# Redesigning a minibinder against a RelE/ParE family toxin

The surface covered by the binder lay mainly along two helices of a type II toxin-antitoxin system RelE/ParE family toxin from Clostridium. Hydrophobic side chains formed its middle, with charged and polar ones around the rim. All structures and outcomes described here were computed rather than measured, each mutation being judged from the interface of a predicted complex.

Target sequence: MQNTITYSPHYNKKINKIFDDLECISTARMARFLKSYINAIETITIYANSSSNPNEKRLQMLNYKFKFFDEYVLIYRISNSNIIKMRDIYSQNENYQEYI

Starting binder, 94 residues: MSEAERERREEEKRRGLANLITVAIDQIEEKSAKYLKAKNKPKVDKVIDELKALREYARKPGGNHSFKGQKLSSKGVIKLLLKAIETFMVILAN

The binder used its first and third helices. Its Leu20, Val23, Ile78, Leu82, Ile85 and Met89 covered a patch that included target Phe19, Met30, Leu34 and Ile38, while its polar residues reached target Asp20, Glu23 and Glu42. Each mutation was made in, and compared with, the best design so far, and only improvements were carried forward.

## Trial 1: Leu92His

Leu92His, in helix 3, improved the modelled interface and was kept. Leucine had made no consistent contact, whereas histidine lay against target Glu42 and hydrogen-bonded to it, plausibly a better match for an acidic neighbour. Binder Asn94 also gained contact with target Gln2, although binder Tyr35 lost its hold on target Glu42 and Ile46.

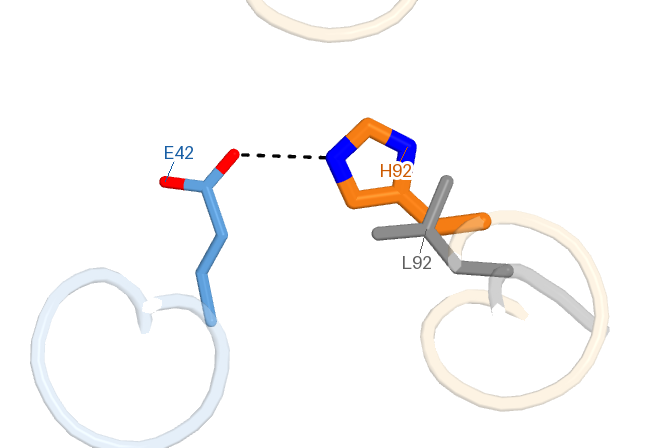
Leu92His beside target Glu42, with the old side chain in gray, the new one in orange and the target residue in blue. Only one of the repeated predictions is pictured each time, with dashes for its possible hydrogen bonds; only those that persist from model to model count as bonds in the text.

## Trial 2: His92Arg

With His92Arg, the design was predicted to bind far worse. Histidine had hydrogen-bonded to target Glu42, but the arginine variant could not be placed reliably on the target. A complementary charge was apparently not enough, perhaps because arginine is longer and more flexible.

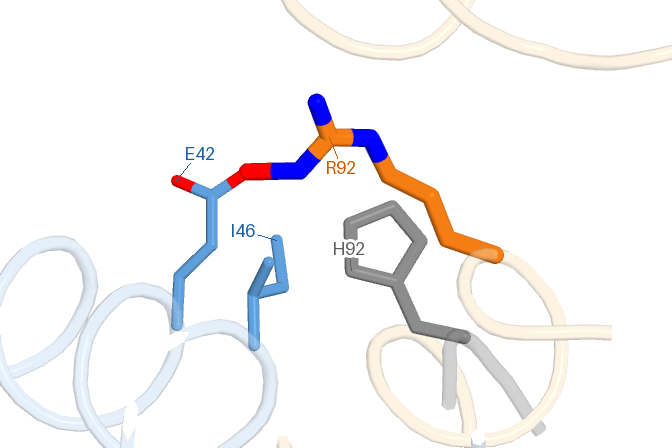
His92Arg with target Glu42 and Ile46.

## Trial 3: Lys13Pro

Lys13Pro, in helix 1, was expected to hurt binding. Lysine had only grazed target Glu23, and proline made no lasting contact, so the contacts explain little. Proline lacks a backbone amide hydrogen and may have disturbed the helix.

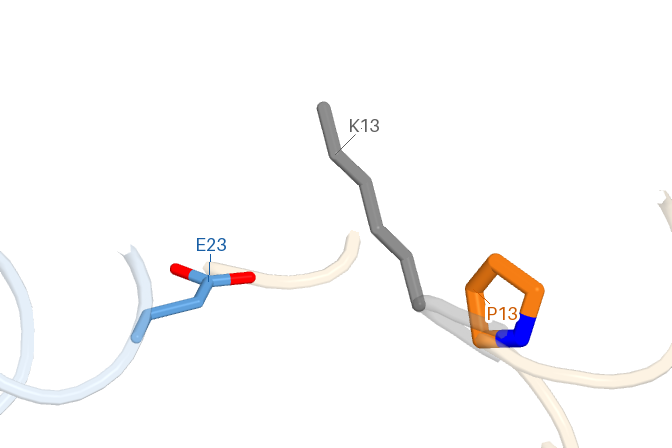
Lys13Pro near target Glu23.

## Trial 4: Gln27Leu

Gln27Leu, in helix 1, made the modelled interface deteriorate sharply. Like glutamine, leucine rested against target Lys35 and Ile38. Elsewhere, binder Ser74 and Ile85 gained contacts, but binder Leu20, Val23 and Met89 parted from target Phe19, Leu34 and Glu42, respectively. This redistribution of packing may account for the cost.

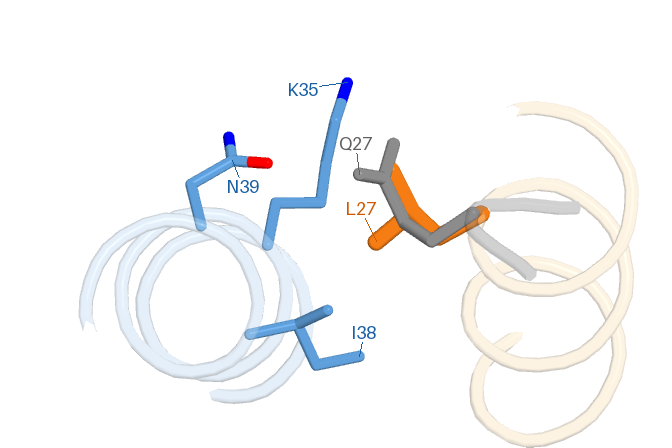
Gln27Leu with target Lys35, Ile38 and Asn39.

## Trial 5: Lys75Arg

The Lys75Arg variant was predicted to bind much worse. From helix 3, lysine had formed a salt bridge with target Asp20; with arginine, no dependable model of the complex emerged. Since the charge was preserved, the bulk or geometry of the guanidinium group may have been responsible.

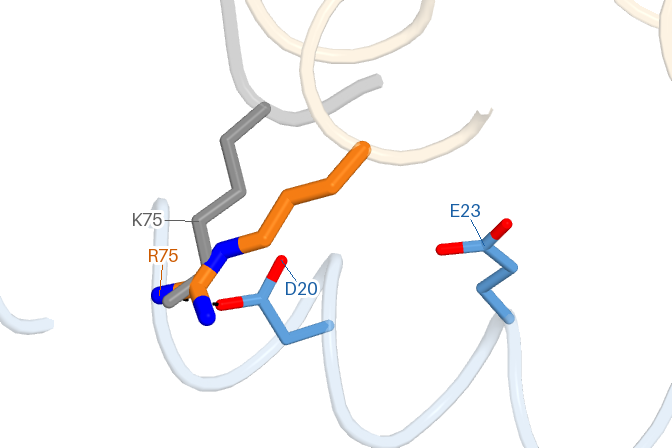
Lys75Arg with target Asp20 and Glu23.

## Trial 6: Leu20His

Leu20His, in helix 1, was expected to hurt binding severely. Leucine had nestled among target Phe19, Met30, Ala31 and Leu34, and with histidine the binder's position became uncertain. A polar ring probably suited these hydrophobic neighbours poorly.

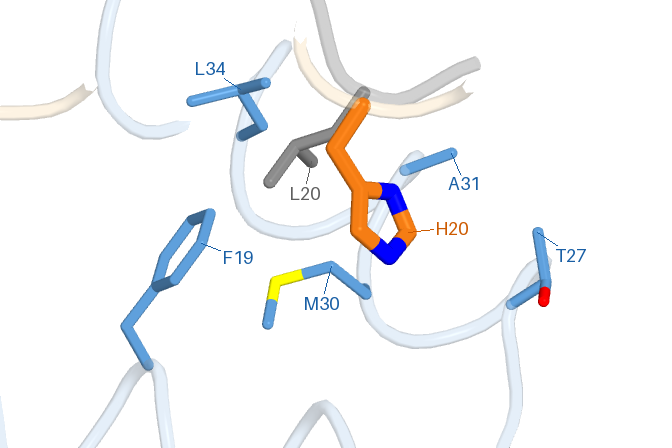
Leu20His with target Phe19, Thr27, Met30, Ala31 and Leu34.

## Trial 7: Asn94Ser

After Asn94Ser, at the binder's C terminus, the modelled interface deteriorated greatly. Asparagine had leaned on target Gln2, which the shorter serine scarcely reached, and binder Leu20 lost contact with target Phe19. These modest differences do not fully explain so large an effect.

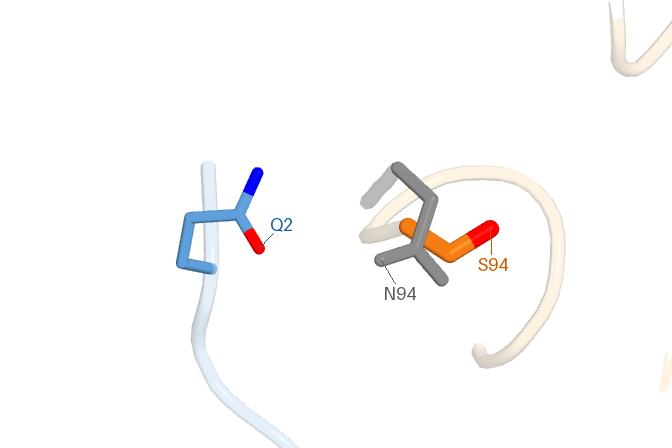
Asn94Ser near target Gln2.

## Trial 8: Glu12Gln

Glu12Gln, in helix 1, gave far worse predicted binding. Glutamate had merely brushed target Thr27, yet the glutamine variant had no trustworthy placement. The contacts do not explain this, though the charge may have mattered within the binder itself.

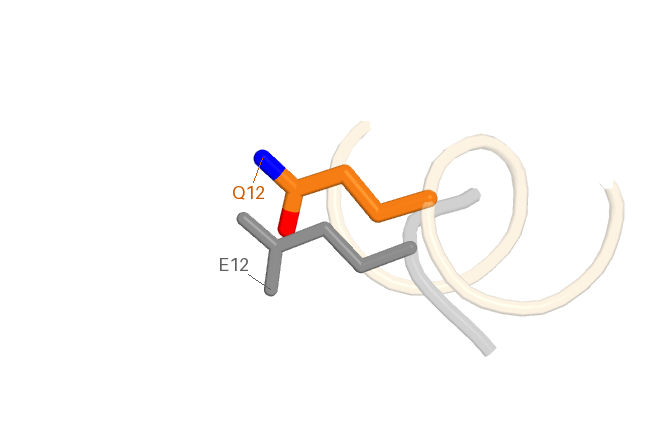
Glu12Gln, with no target residue close enough to be drawn.

## Trial 9: His92Ala

His92Ala was expected to hurt binding greatly. It removed the ring that had hydrogen-bonded to target Glu42 and left the arrangement of the complex in doubt. The original leucine had also lacked that bond, so the loss of side-chain bulk may have contributed.

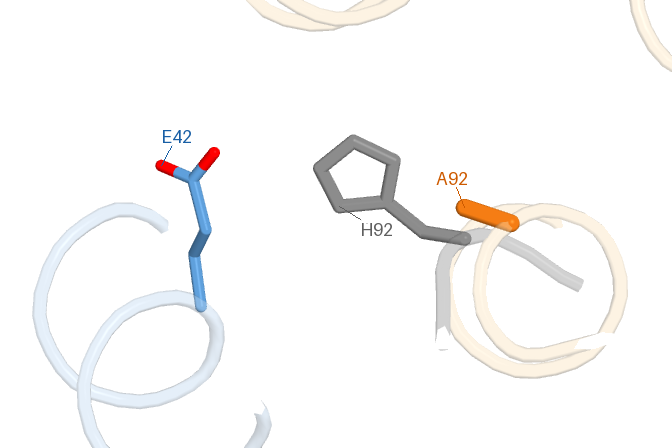
His92Ala beside target Glu42.

## Trial 10: Met89Phe

With Met89Phe, in helix 3, the design was predicted to bind better and became the best design so far. Phenylalanine met the same target residues as methionine, Ile38, Ile41 and Glu42, and its broad, rigid ring may have covered them more fully.

Binder Tyr35 regained target Ile46, and binder Glu86 formed a hydrogen bond to target Asn12. Meanwhile, binder His92 and Asn94 lost their contacts with target Glu42 and Gln2. A single mutation had thus reorganized contacts well beyond its own.

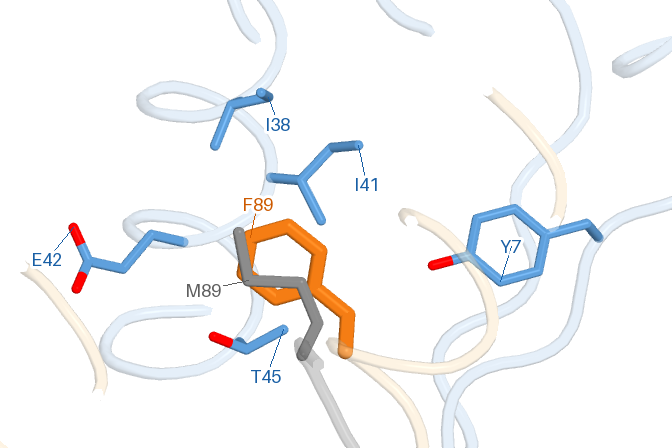
Met89Phe with target Tyr7, Ile38, Ile41, Glu42 and Thr45.

## Trial 11: Leu20His

Leu20His, now made alongside Phe89, caused the modelled interface to deteriorate steeply. Histidine retained leucine's contacts with target Met30 and Leu34 but exchanged Phe19 and Ala31 for Thr27. The contacts just gained by binder Tyr35 and Glu86 also vanished. Both backgrounds therefore suggested that this site prefers a nonpolar side chain.

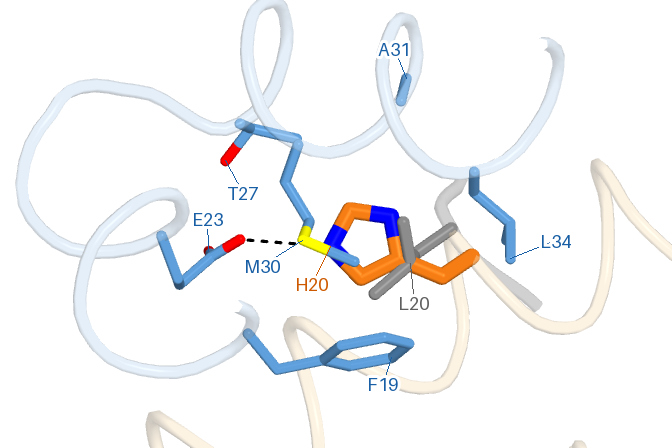
Leu20His with target Phe19, Glu23, Thr27, Met30, Ala31 and Leu34.

## Trial 12: Glu86Ile

Glu86Ile, in helix 3, led to much worse predicted binding. Glutamate had lain against target Tyr7 and hydrogen-bonded to target Asn12, while isoleucine yielded no convincing binding mode. Its branched hydrocarbon side chain cannot make that bond, a likely disadvantage at this polar edge.

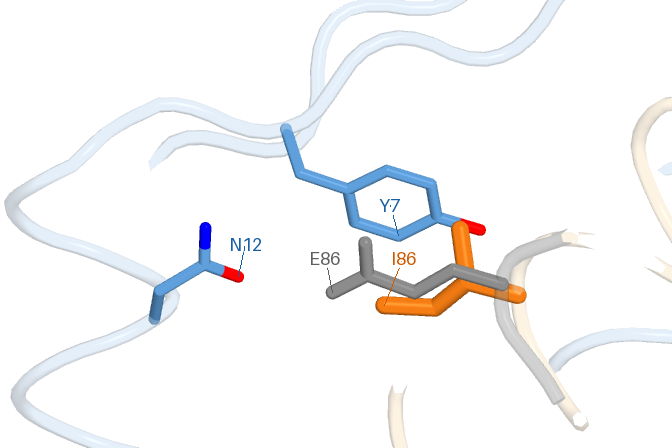
Glu86Ile with target Tyr7 and Asn12.

## Trial 13: Glu86Gln

Glu86Gln was expected to help binding and was carried forward. Glutamine preserved both the packing against target Tyr7 and the hydrogen bond to target Asn12, so the contacts alone do not explain the gain. A neutral amide may be less costly to withdraw from water than a carboxylate while remaining, unlike isoleucine, able to hydrogen-bond.

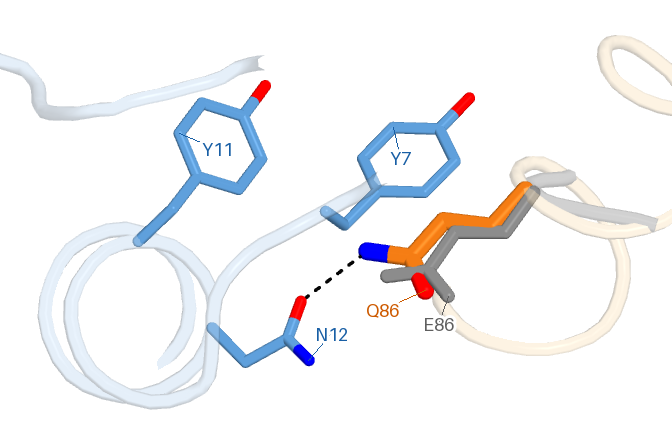
Glu86Gln with target Tyr7, Tyr11 and Asn12.

## Trial 14: Lys31Leu

Lys31Leu, in helix 1, left predicted binding about the same and was not retained. Lysine had touched target Ile38, hydrogen-bonded to Asn39 and formed a salt bridge with Glu42; leucine only rested against Glu42. Binder Gln27 may have compensated through new hydrogen bonds to target Asn39 and the backbone of target Lys35.

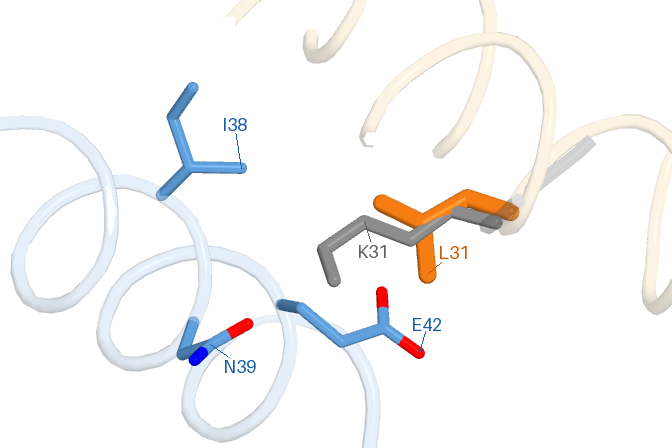
Lys31Leu with target Ile38, Asn39 and Glu42.

## Trial 15: Phe89Arg

The Phe89Arg design was predicted to bind far worse. Phenylalanine had covered target Ile38, Ile41 and Glu42, but the binder now sat differently, with arginine against target Glu23 and hydrogen-bonded to its backbone. The original, largely hydrophobic site probably could not accommodate the charge, even with Glu42 nearby.

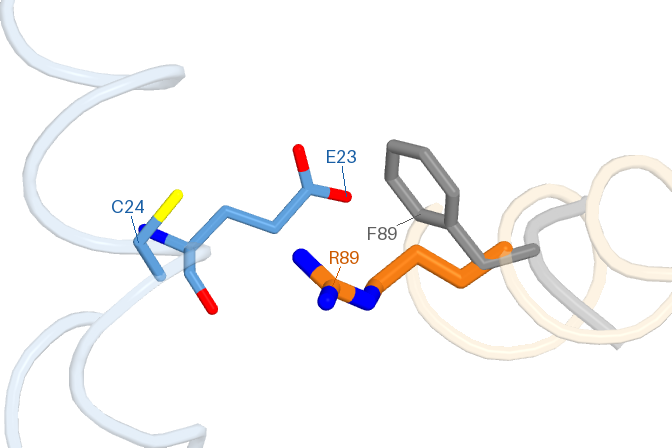
Phe89Arg with target Glu23 and Cys24, the old binder laid onto the new pose.

## Trial 16: Val23Ile

Val23Ile, in helix 1, made little difference to predicted binding, and valine stayed. Isoleucine kept valine's contacts with target Leu34 and Lys35 and added Ala31. However, binder Leu20 and Gln27 lost touch with target Phe19 and Lys35, respectively, which may have cancelled any benefit.

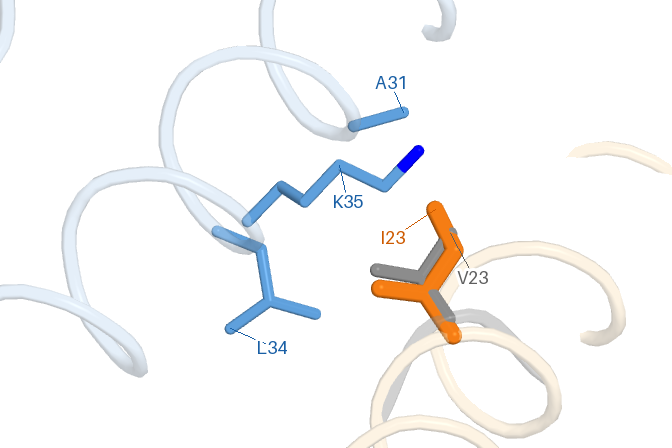
Val23Ile with target Ala31, Leu34 and Lys35.

## The resulting design: Glu86Gln/Met89Phe/Leu92His

The best design overall carried Glu86Gln/Met89Phe/Leu92His. It was predicted to bind far better than the starting design, and its interface was modelled with confidence.

Final sequence: MSEAERERREEEKRRGLANLITVAIDQIEEKSAKYLKAKNKPKVDKVIDELKALREYARKPGGNHSFKGQKLSSKGVIKLLLKAIQTFFVIHAN

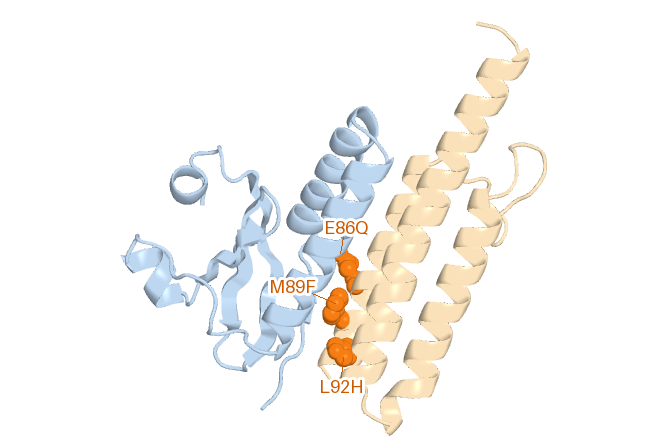
The whole final complex, with the target in pale blue, the binder in pale orange and the side chains that differ from the start as orange spheres.

## What this target wants from a binder

The predictions favored a hydrophobic centre. Binder position 20 suited leucine, set among target Phe19, Met30, Ala31 and Leu34, and position 89 did best with phenylalanine against target Ile38 and Ile41. Position 23 accepted valine or isoleucine. Binder Tyr35, Ile78, Leu82, Ile85 and Ala93 added further packing, although they were never varied.

Around the rim, the predictions favored particular polar side chains: glutamine at binder position 86 for target Tyr7 and Asn12, glutamine at 27 beside target Lys35, and lysine at 75 beside target Asp20. The salt bridge from binder Lys31 appeared replaceable. Binder Glu12, His92 and Asn94 were preferred to the alternatives tried, despite having no firm contacts in the final model.

The predictions argued against histidine or arginine in the hydrophobic sites tested, purely nonpolar side chains at binder positions 27 and 86, and proline at position 13 in helix 1. They also disfavored arginine at binder positions 75, 89 and 92, although each had an acidic target residue nearby.